Designing a minibinder against a bacterial DUF488 protein

The target is a bacterial DUF488 domain-containing protein, and the sequence used here may be a single domain of it: MPVAIKRVYEDARDKDGVRILVDRVWPRGMSKEKAKLDHWMKEVGPSNELRKWFGHDPDKYDDFKKKYKEELKSGTQHKELEKLKQITKEHDKNITLLFSAKDEKYNQAQVLKEILDQQQ

Its binding site is a loop with neighbouring helices, faced by the second and third helices of this 72-residue starting minibinder: QYYYYYSYGYARYFFYDYRYRGEDDSEYQKLSSEGLKRLIDQLKDLIEESDGEEQELLEQLADDVADYYFNQ

Predicted structure:
């Protein structure tokens, strides 16, 4: 069963399950009250350097995915990814990854969804 | 100090305060939740217009403010 994904600016719904923001920085204009997060896992997000290099450019997305997956193999990002995998298993994939990017296809949350959908 | 509400001076004031005092006892910790949210948004604007060491320091401040905001 695939994990869900949606923009943090969309209204929270009970069917979202566990709501997890995976942006490294807090979304512009968002309040805690509207976001209704269960977790803010900012340390799983891409490095500031990688995010700036990507610049939301769809032509760079394939390379972005490779670079981001490499970052996720070590350090704090790896530890946070393992926590995210555990949360996903504990809730039978009834989670929603939240992100702020306007591009719903070419973003970091889609990379995390791909990884989580492939685990056991 | 309320005069800084109406210009980029609001975020710049807290940035210079942060650099001068360091992370301990920074003035942003006295802001309301609404003030913190406004500060986060303005810091994003400053970060986009900055580079080099200044950008790194602005990013560090923005990260600290957001952590403080989320944990209130």
């Amino acid at each position: 069963m695939p994990v869900a994904i949606k923009r943090v600016y969309e209204d929270a719904r009970d069917k979202d399950g566990v709501r997890i923001l995976v942006d490294r920085v807090w979304p512009r204009g968002m309040s805690k009250e509207k976001a209704k997060l269960d977790h803010w896992m900012k340390e799983v997000g891409p490095s500031n350097e990688l995010r700036k290099w990507f610049g939301h450019d769809p032509d760079k997305y394939d390379d972005f995915k490779k670079k981001y997956k490499e970052e996720l193999k070590s350090g704090t990002q790896h530890k946070e990814l393992e926590k995210l995998k555990q949360i996903t298993k504990e809730h039978d994939k009834n989670i929603t990854l939240l992100f702020s990017a306007k591009d719903e296809k070419y973003n970091q949350a889609q990379v995390l969804k791909e990884i989580l959908d492939q685990q056991q | 100090q309320y005069y800084y509400y109406y210009s980029y001076g609001y975020a710049r004031y807290f940035f210079y305060d942060y650099r001068y005092r360091g992370e301990d006892d920074s003035e942003y910790q006295k802001l309301s939740s609404e003030g913190l949210k406004r500060l986060i948004d303005q810091l994003k604007d400053l970060i986009e217009e900055s580079d080099g060491e200044e950008q790194e320091l602005l990013e560090q401040l923005a990260d600290d403010v957001a952590d403080y905001y989320f944990n209130q």

The target loop runs from V25 to S31 and includes W26 and R28, with the target's K32, W40, K42 and K52 around it. All structures and outcomes here are computed from models of the complex, not measured. Swaps are always in the binder.

What follows from K to Y at position 44, in the second helix, where lysine lies against target R28 and hydrogen-bonds to the backbone of target W26? The swap is predicted to improve binding and gives a new running best. Tyrosine keeps both contacts and also rests on target V25 and W26, although binder D41 loses a hydrogen bond to R28. The ring probably covers this nonpolar patch more fully.

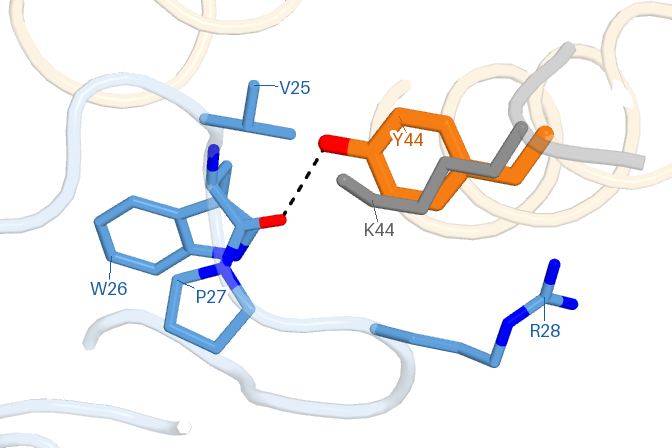
K to Y at position 44 beside target V25 to R28, with the old side chain gray, the new one orange and target residues blue. Only one of the repeated predictions is pictured each time, with dashes for its possible hydrogen bonds; the description keeps to bonds found in a majority of the models.

Next door, binder D45 forms a salt bridge with target R28. How does D to S at position 45 fare? It brings a predicted loss and is dropped. Serine still hydrogen-bonds to R28, which suggests that the negative charge itself matters.

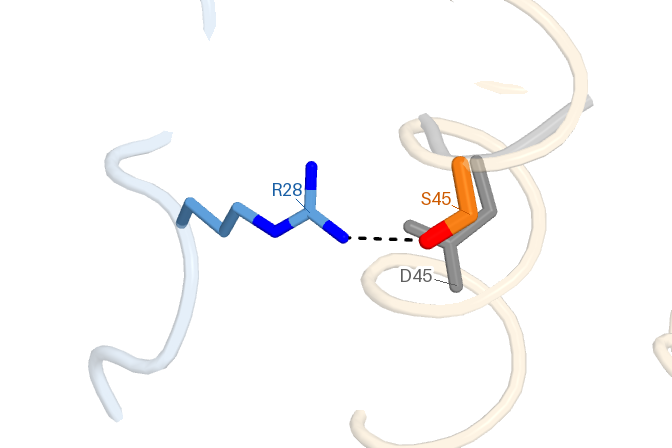
D to S at position 45, with target R28.

What about K to L at position 37, D to N at position 41 and D to S at position 63? On the target, the lysine touches M30 and S31, the first aspartate hydrogen-bonds to the G29 backbone, and the second, in the binder's third helix, pairs with K42. The result is a predicted gain, and all three swaps carry forward. The partners stay the same, with the K42 salt bridge becoming a hydrogen bond. Leucine may suit M30 better, but the contacts show no clear cause.

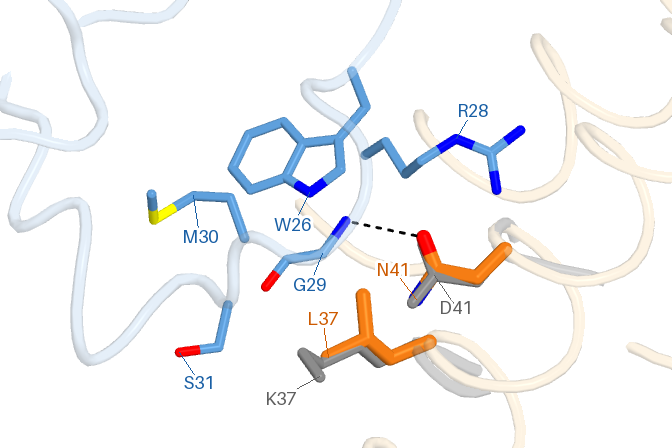
K to L at position 37 and D to N at position 41, with target W26 and R28 to S31.

Binder S33 has no steady partner, N41 bonds to the target's G29 backbone, and Y44 covers target V25, W26 and R28. What do S to D at position 33, N to D at position 41 and Y to K at position 44 do together? They are predicted to impair binding, so the running best stands. Binder D33 sits near the like-charged target E33, D41 adds contact with target R28, and K44 keeps only a backbone bond to target W26. Losing the ring is a plausible cause, given its earlier effect alone.

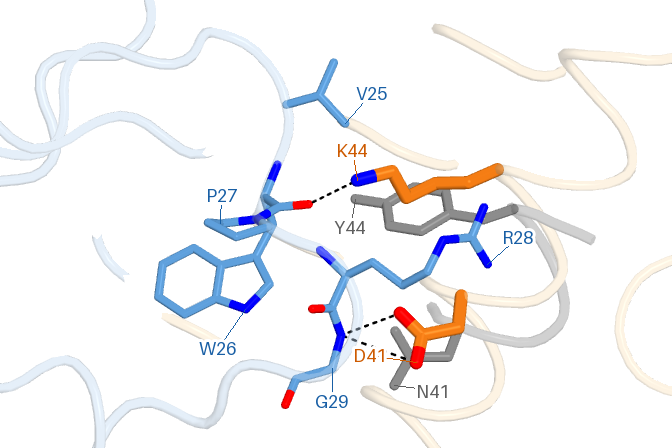
Y to K at position 44 and N to D at position 41, with target V25 to G29.

In the third helix, binder Q55 only grazes target K52. What comes of Q to S at position 55? Predicted binding is about the same, and the swap is not kept. Serine finds no steady partner, so the glutamine probably contributes little.

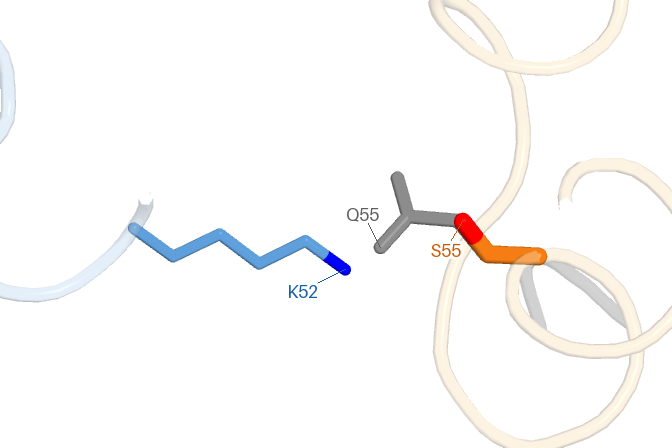
Q to S at position 55, with target K52.

Binder L37 touches target M30 and S31, Y44 lies on the target loop, and E59 pairs with target K52. How do L to I at position 37, Y to F at position 44 and E to F at position 59 turn out? The predicted loss is large, and the design is discarded. The binder can no longer be placed reliably, so the effects of the branched side chain, missing hydroxyl and lost charge cannot be separated.

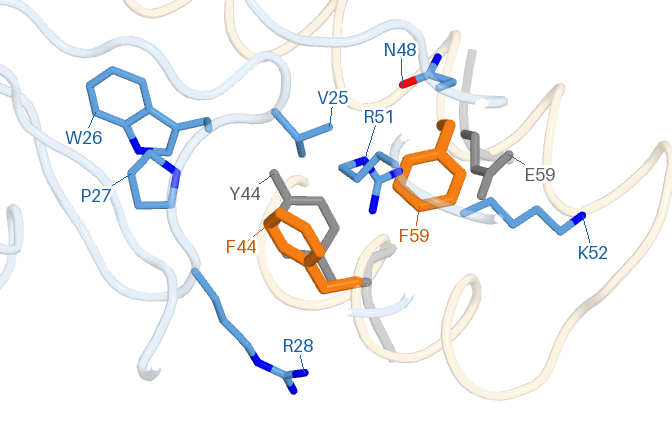
Y to F at position 44 and E to F at position 59, with target V25 to R28, N48, R51 and K52.

What happens with Y to E at position 20, a first-helix residue without steady target contact? Predicted binding hardly moves, and tyrosine stays. Glutamate has no partner either, as expected away from the interface.

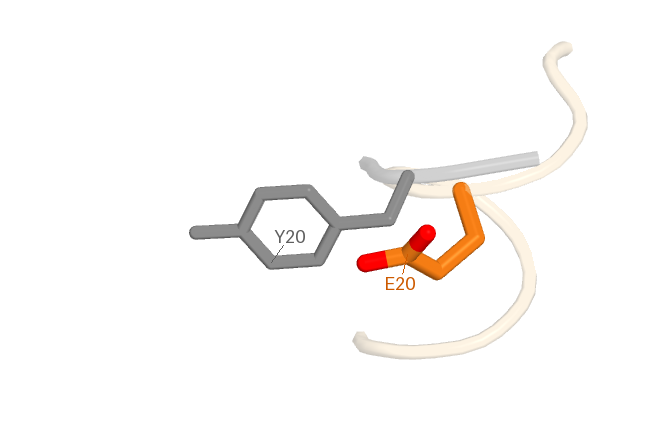
Y to E at position 20, with no target residue close enough to draw.

Binder S33 and A62 lack steady partners, while F70 nestles among target W26, K32 and W40. What is the effect of S to D at position 33, A to Q at position 62 and F to L at position 70? This design is predicted to improve binding and becomes the running best. Aspartate forms a salt bridge with target K32 despite the nearby E33, glutamine lies against target W26 and bonds to its backbone, and leucine keeps the phenylalanine's partners. Binder I40, N41 and E59 gain contact with the loop, while Y44 loses its hydrogen bond and E48 and E59 lose their salt bridges to target R28 and K52. A closer fit around the loop may outweigh those losses, though no single swap can take the credit.

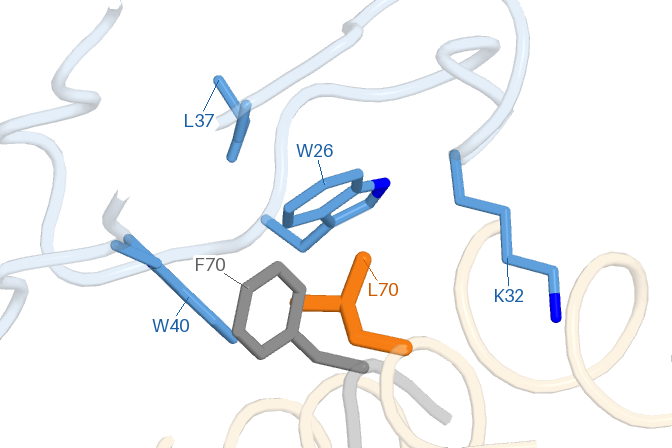
F to L at position 70, with the target's W26, K32, L37 and W40.

Binder Y20 has no partner, N41 meets target R28 and G29, and Q62 holds target W26. Where do Y to D at position 20, N to D at position 41 and Q to H at position 62 lead? They lead to a predicted loss and are set aside. Position 41 keeps its contacts and position 20 still has none. Histidine touches target V25 and W26 without the backbone bond, and binder E59, S63 and A66 lose some packing, making position 62 a likely but unproven cause.

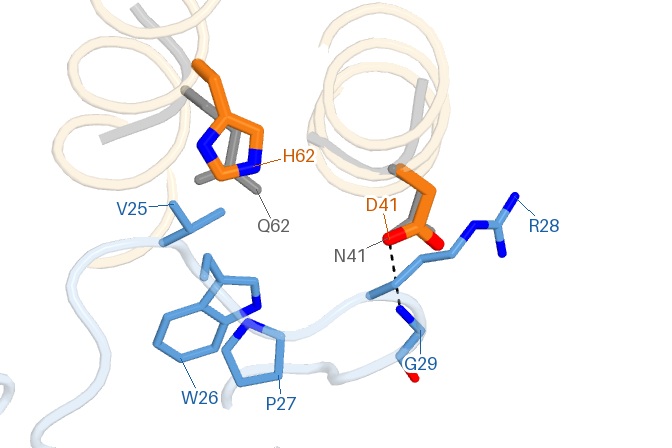
N to D at position 41 and Q to H at position 62, with target V25 to G29.

How does the design respond to L to A at position 70, where leucine touches target W26, K32 and W40? Binding is predicted to be impaired, so leucine remains. Alanine reaches only W40, and contacts shift elsewhere. A methyl group is probably too small to fill this space.

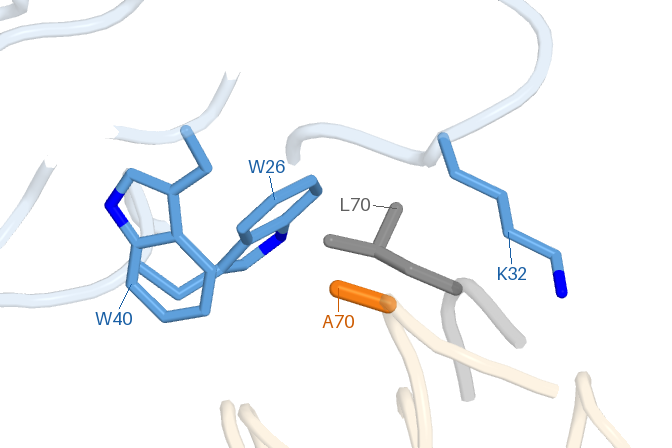
L to A at position 70, with target W26, K32 and W40.

In the second helix, binder I40 rests against target W26. What does I to T at position 40 bring? It brings a predicted loss and is not kept. Threonine only brushes W26, although binder I47 gains contact with target V25. The smaller, more polar side chain likely makes a poorer partner for tryptophan.

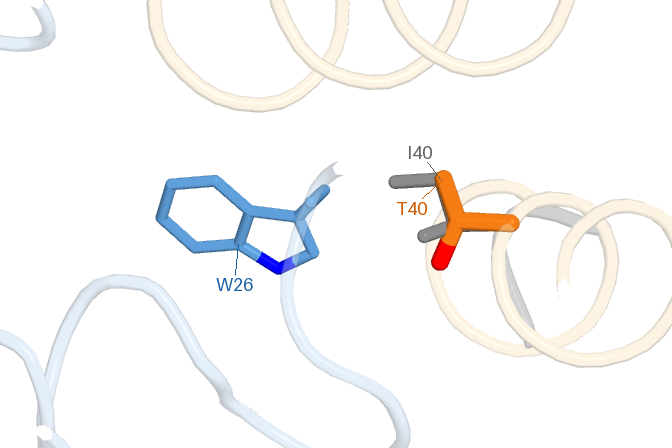
I to T at position 40, with target W26.

Along the third helix, binder S63 bonds to target K42, A66 sits against target W26 and W40, and Y69 touches target S31 and hydrogen-bonds with K32. What results from S to I at position 63, A to I at position 66 and Y to Q at position 69? They are predicted to impair binding severely and are dropped. No dependable complex emerges, so crowding at position 66 and loss of the tyrosine ring are only possible explanations.

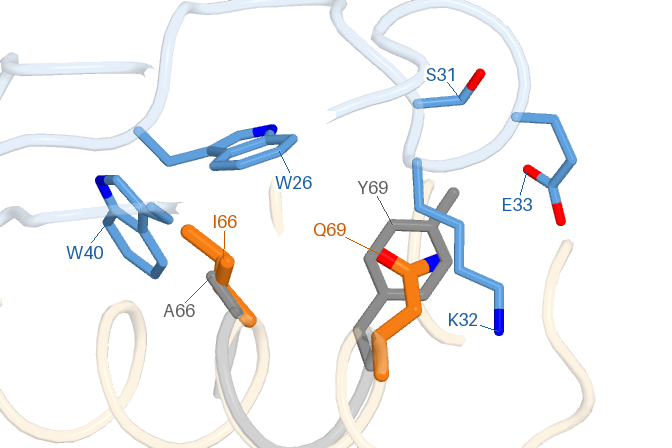
Y to Q at position 69 and A to I at position 66, with target W26, S31 to E33 and W40.

Binder N41 and D45 both engage target R28, and Y69 holds target K32. How about N to W at position 41, D to W at position 45 and Y to E at position 69? A large predicted loss leaves the running best in place. The binder's placement becomes uncertain. Removing the charge at position 45 may contribute, as it seems to with serine.

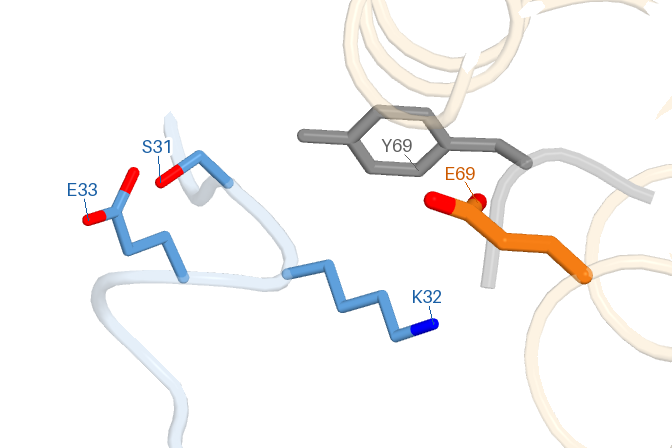
Y to E at position 69, with target S31, K32 and E33.

Binder Y44 now touches target V25 and R28, E56 touches target N48, and L70 lies among target W26, K32 and W40. What follows Y to K at position 44, E to D at position 56 and L to A at position 70? Predicted binding falls steeply, and the swaps are discarded. There is no trustworthy arrangement to inspect, but K44 and A70 are each disfavored in single comparisons, so their costs may add up.

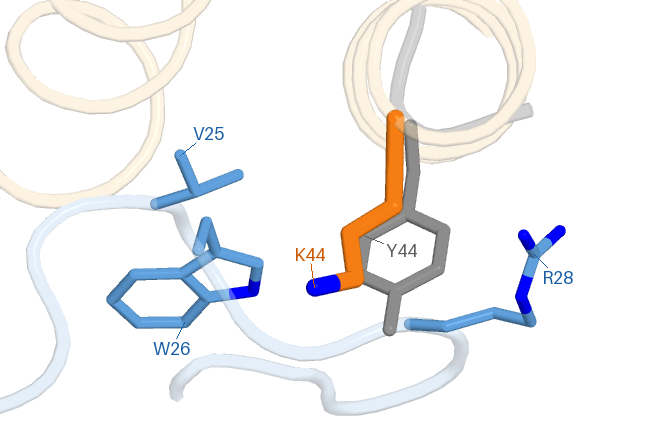
Y to K at position 44, with target V25, W26 and R28.

In a binder loop, G52 skims target K52, while binder Q62 and Y69 bond to the backbones of target W26 and K32. What do G to L at position 52, Q to L at position 62 and Y to W at position 69 yield? The design is predicted to impair binding greatly and is left behind. Its contacts cannot be assigned with confidence. Leucine cannot make glutamine's side-chain hydrogen bond, but a stiffer loop or a bulkier ring could also matter.

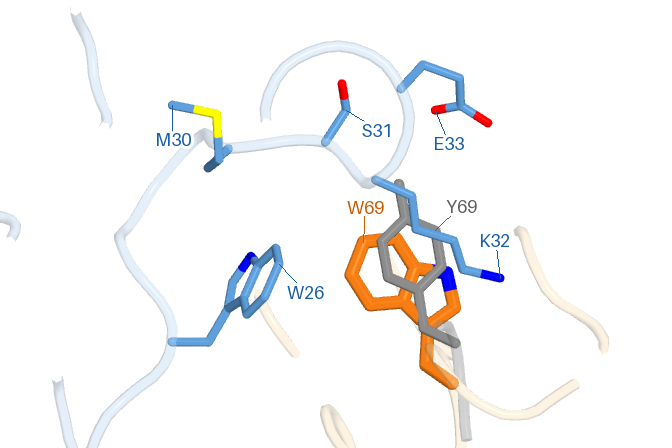
Y to W at position 69, with target W26 and M30 to E33.

With binder D45 paired to target R28, and Y69 and L70 both against target K32, what comes of D to W at position 45, Y to V at position 69 and L to V at position 70? The outcome is a large predicted loss, and none is kept. The modelled complex is too uncertain to read, though a lost salt bridge and smaller side chains could both play a part.

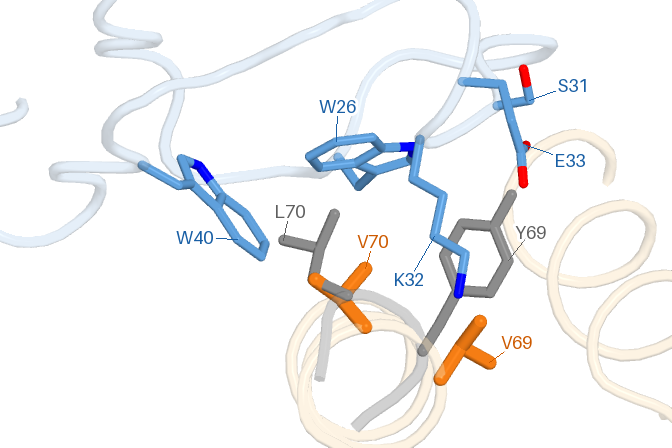
L to V at position 70 and Y to V at position 69, overlaid on the running best's pose, with target W26 and S31 to E33.

What happens with S to T at position 63, where serine touches and hydrogen-bonds to target K42? Predicted binding is essentially unchanged, and serine stays. Threonine lies against target W40 and K42 without that bond, and binder E56 comes near the like-charged target E49. The added packing may offset these costs.

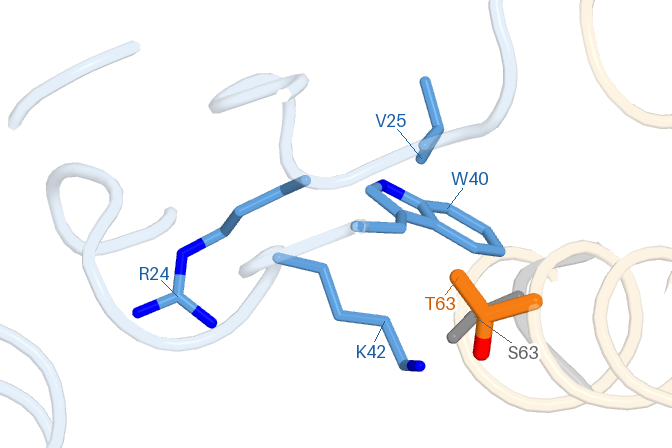
S to T at position 63, with target R24, V25, W40 and K42.

The best design overall carries D33, L37, N41, Y44, Q62, S63 and L70, for a large predicted gain over the start and a confidently modelled interface: QYYYYYSYGYARYFFYDYRYRGEDDSEYQKLSDEGLLRLINQLYDLIEESDGEEQELLEQLQSDVADYYLNQ

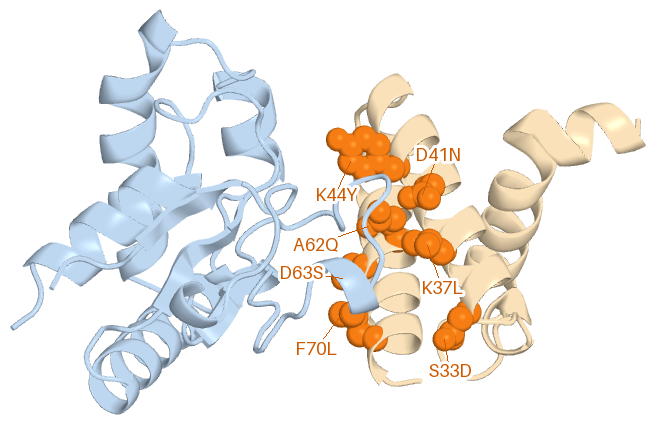
The whole final complex, with the target pale blue, the binder pale orange and side chains that differ from the start as orange spheres.

The predictions favor a binder that surrounds the target's V25, W26 and W40 with nonpolar surface and offers R28 a negative charge. Single swaps give the firmest support: tyrosine over lysine at binder position 44, isoleucine over threonine at 40, leucine over alanine at 70, and aspartate over serine at 45. Binder D33, L37, N41 and the backbone-bonding Q62 are favored only as members of groups. Position 63 accepts serine or threonine, and positions 20 and 55 seem to matter little.

The predictions argue against shrinking the side chains at binder positions 40 and 70, removing the ring at 44 or neutralizing 45. They also suggest keeping Y69 against target K32, since every design that replaces it shows a large predicted loss, although always alongside other swaps.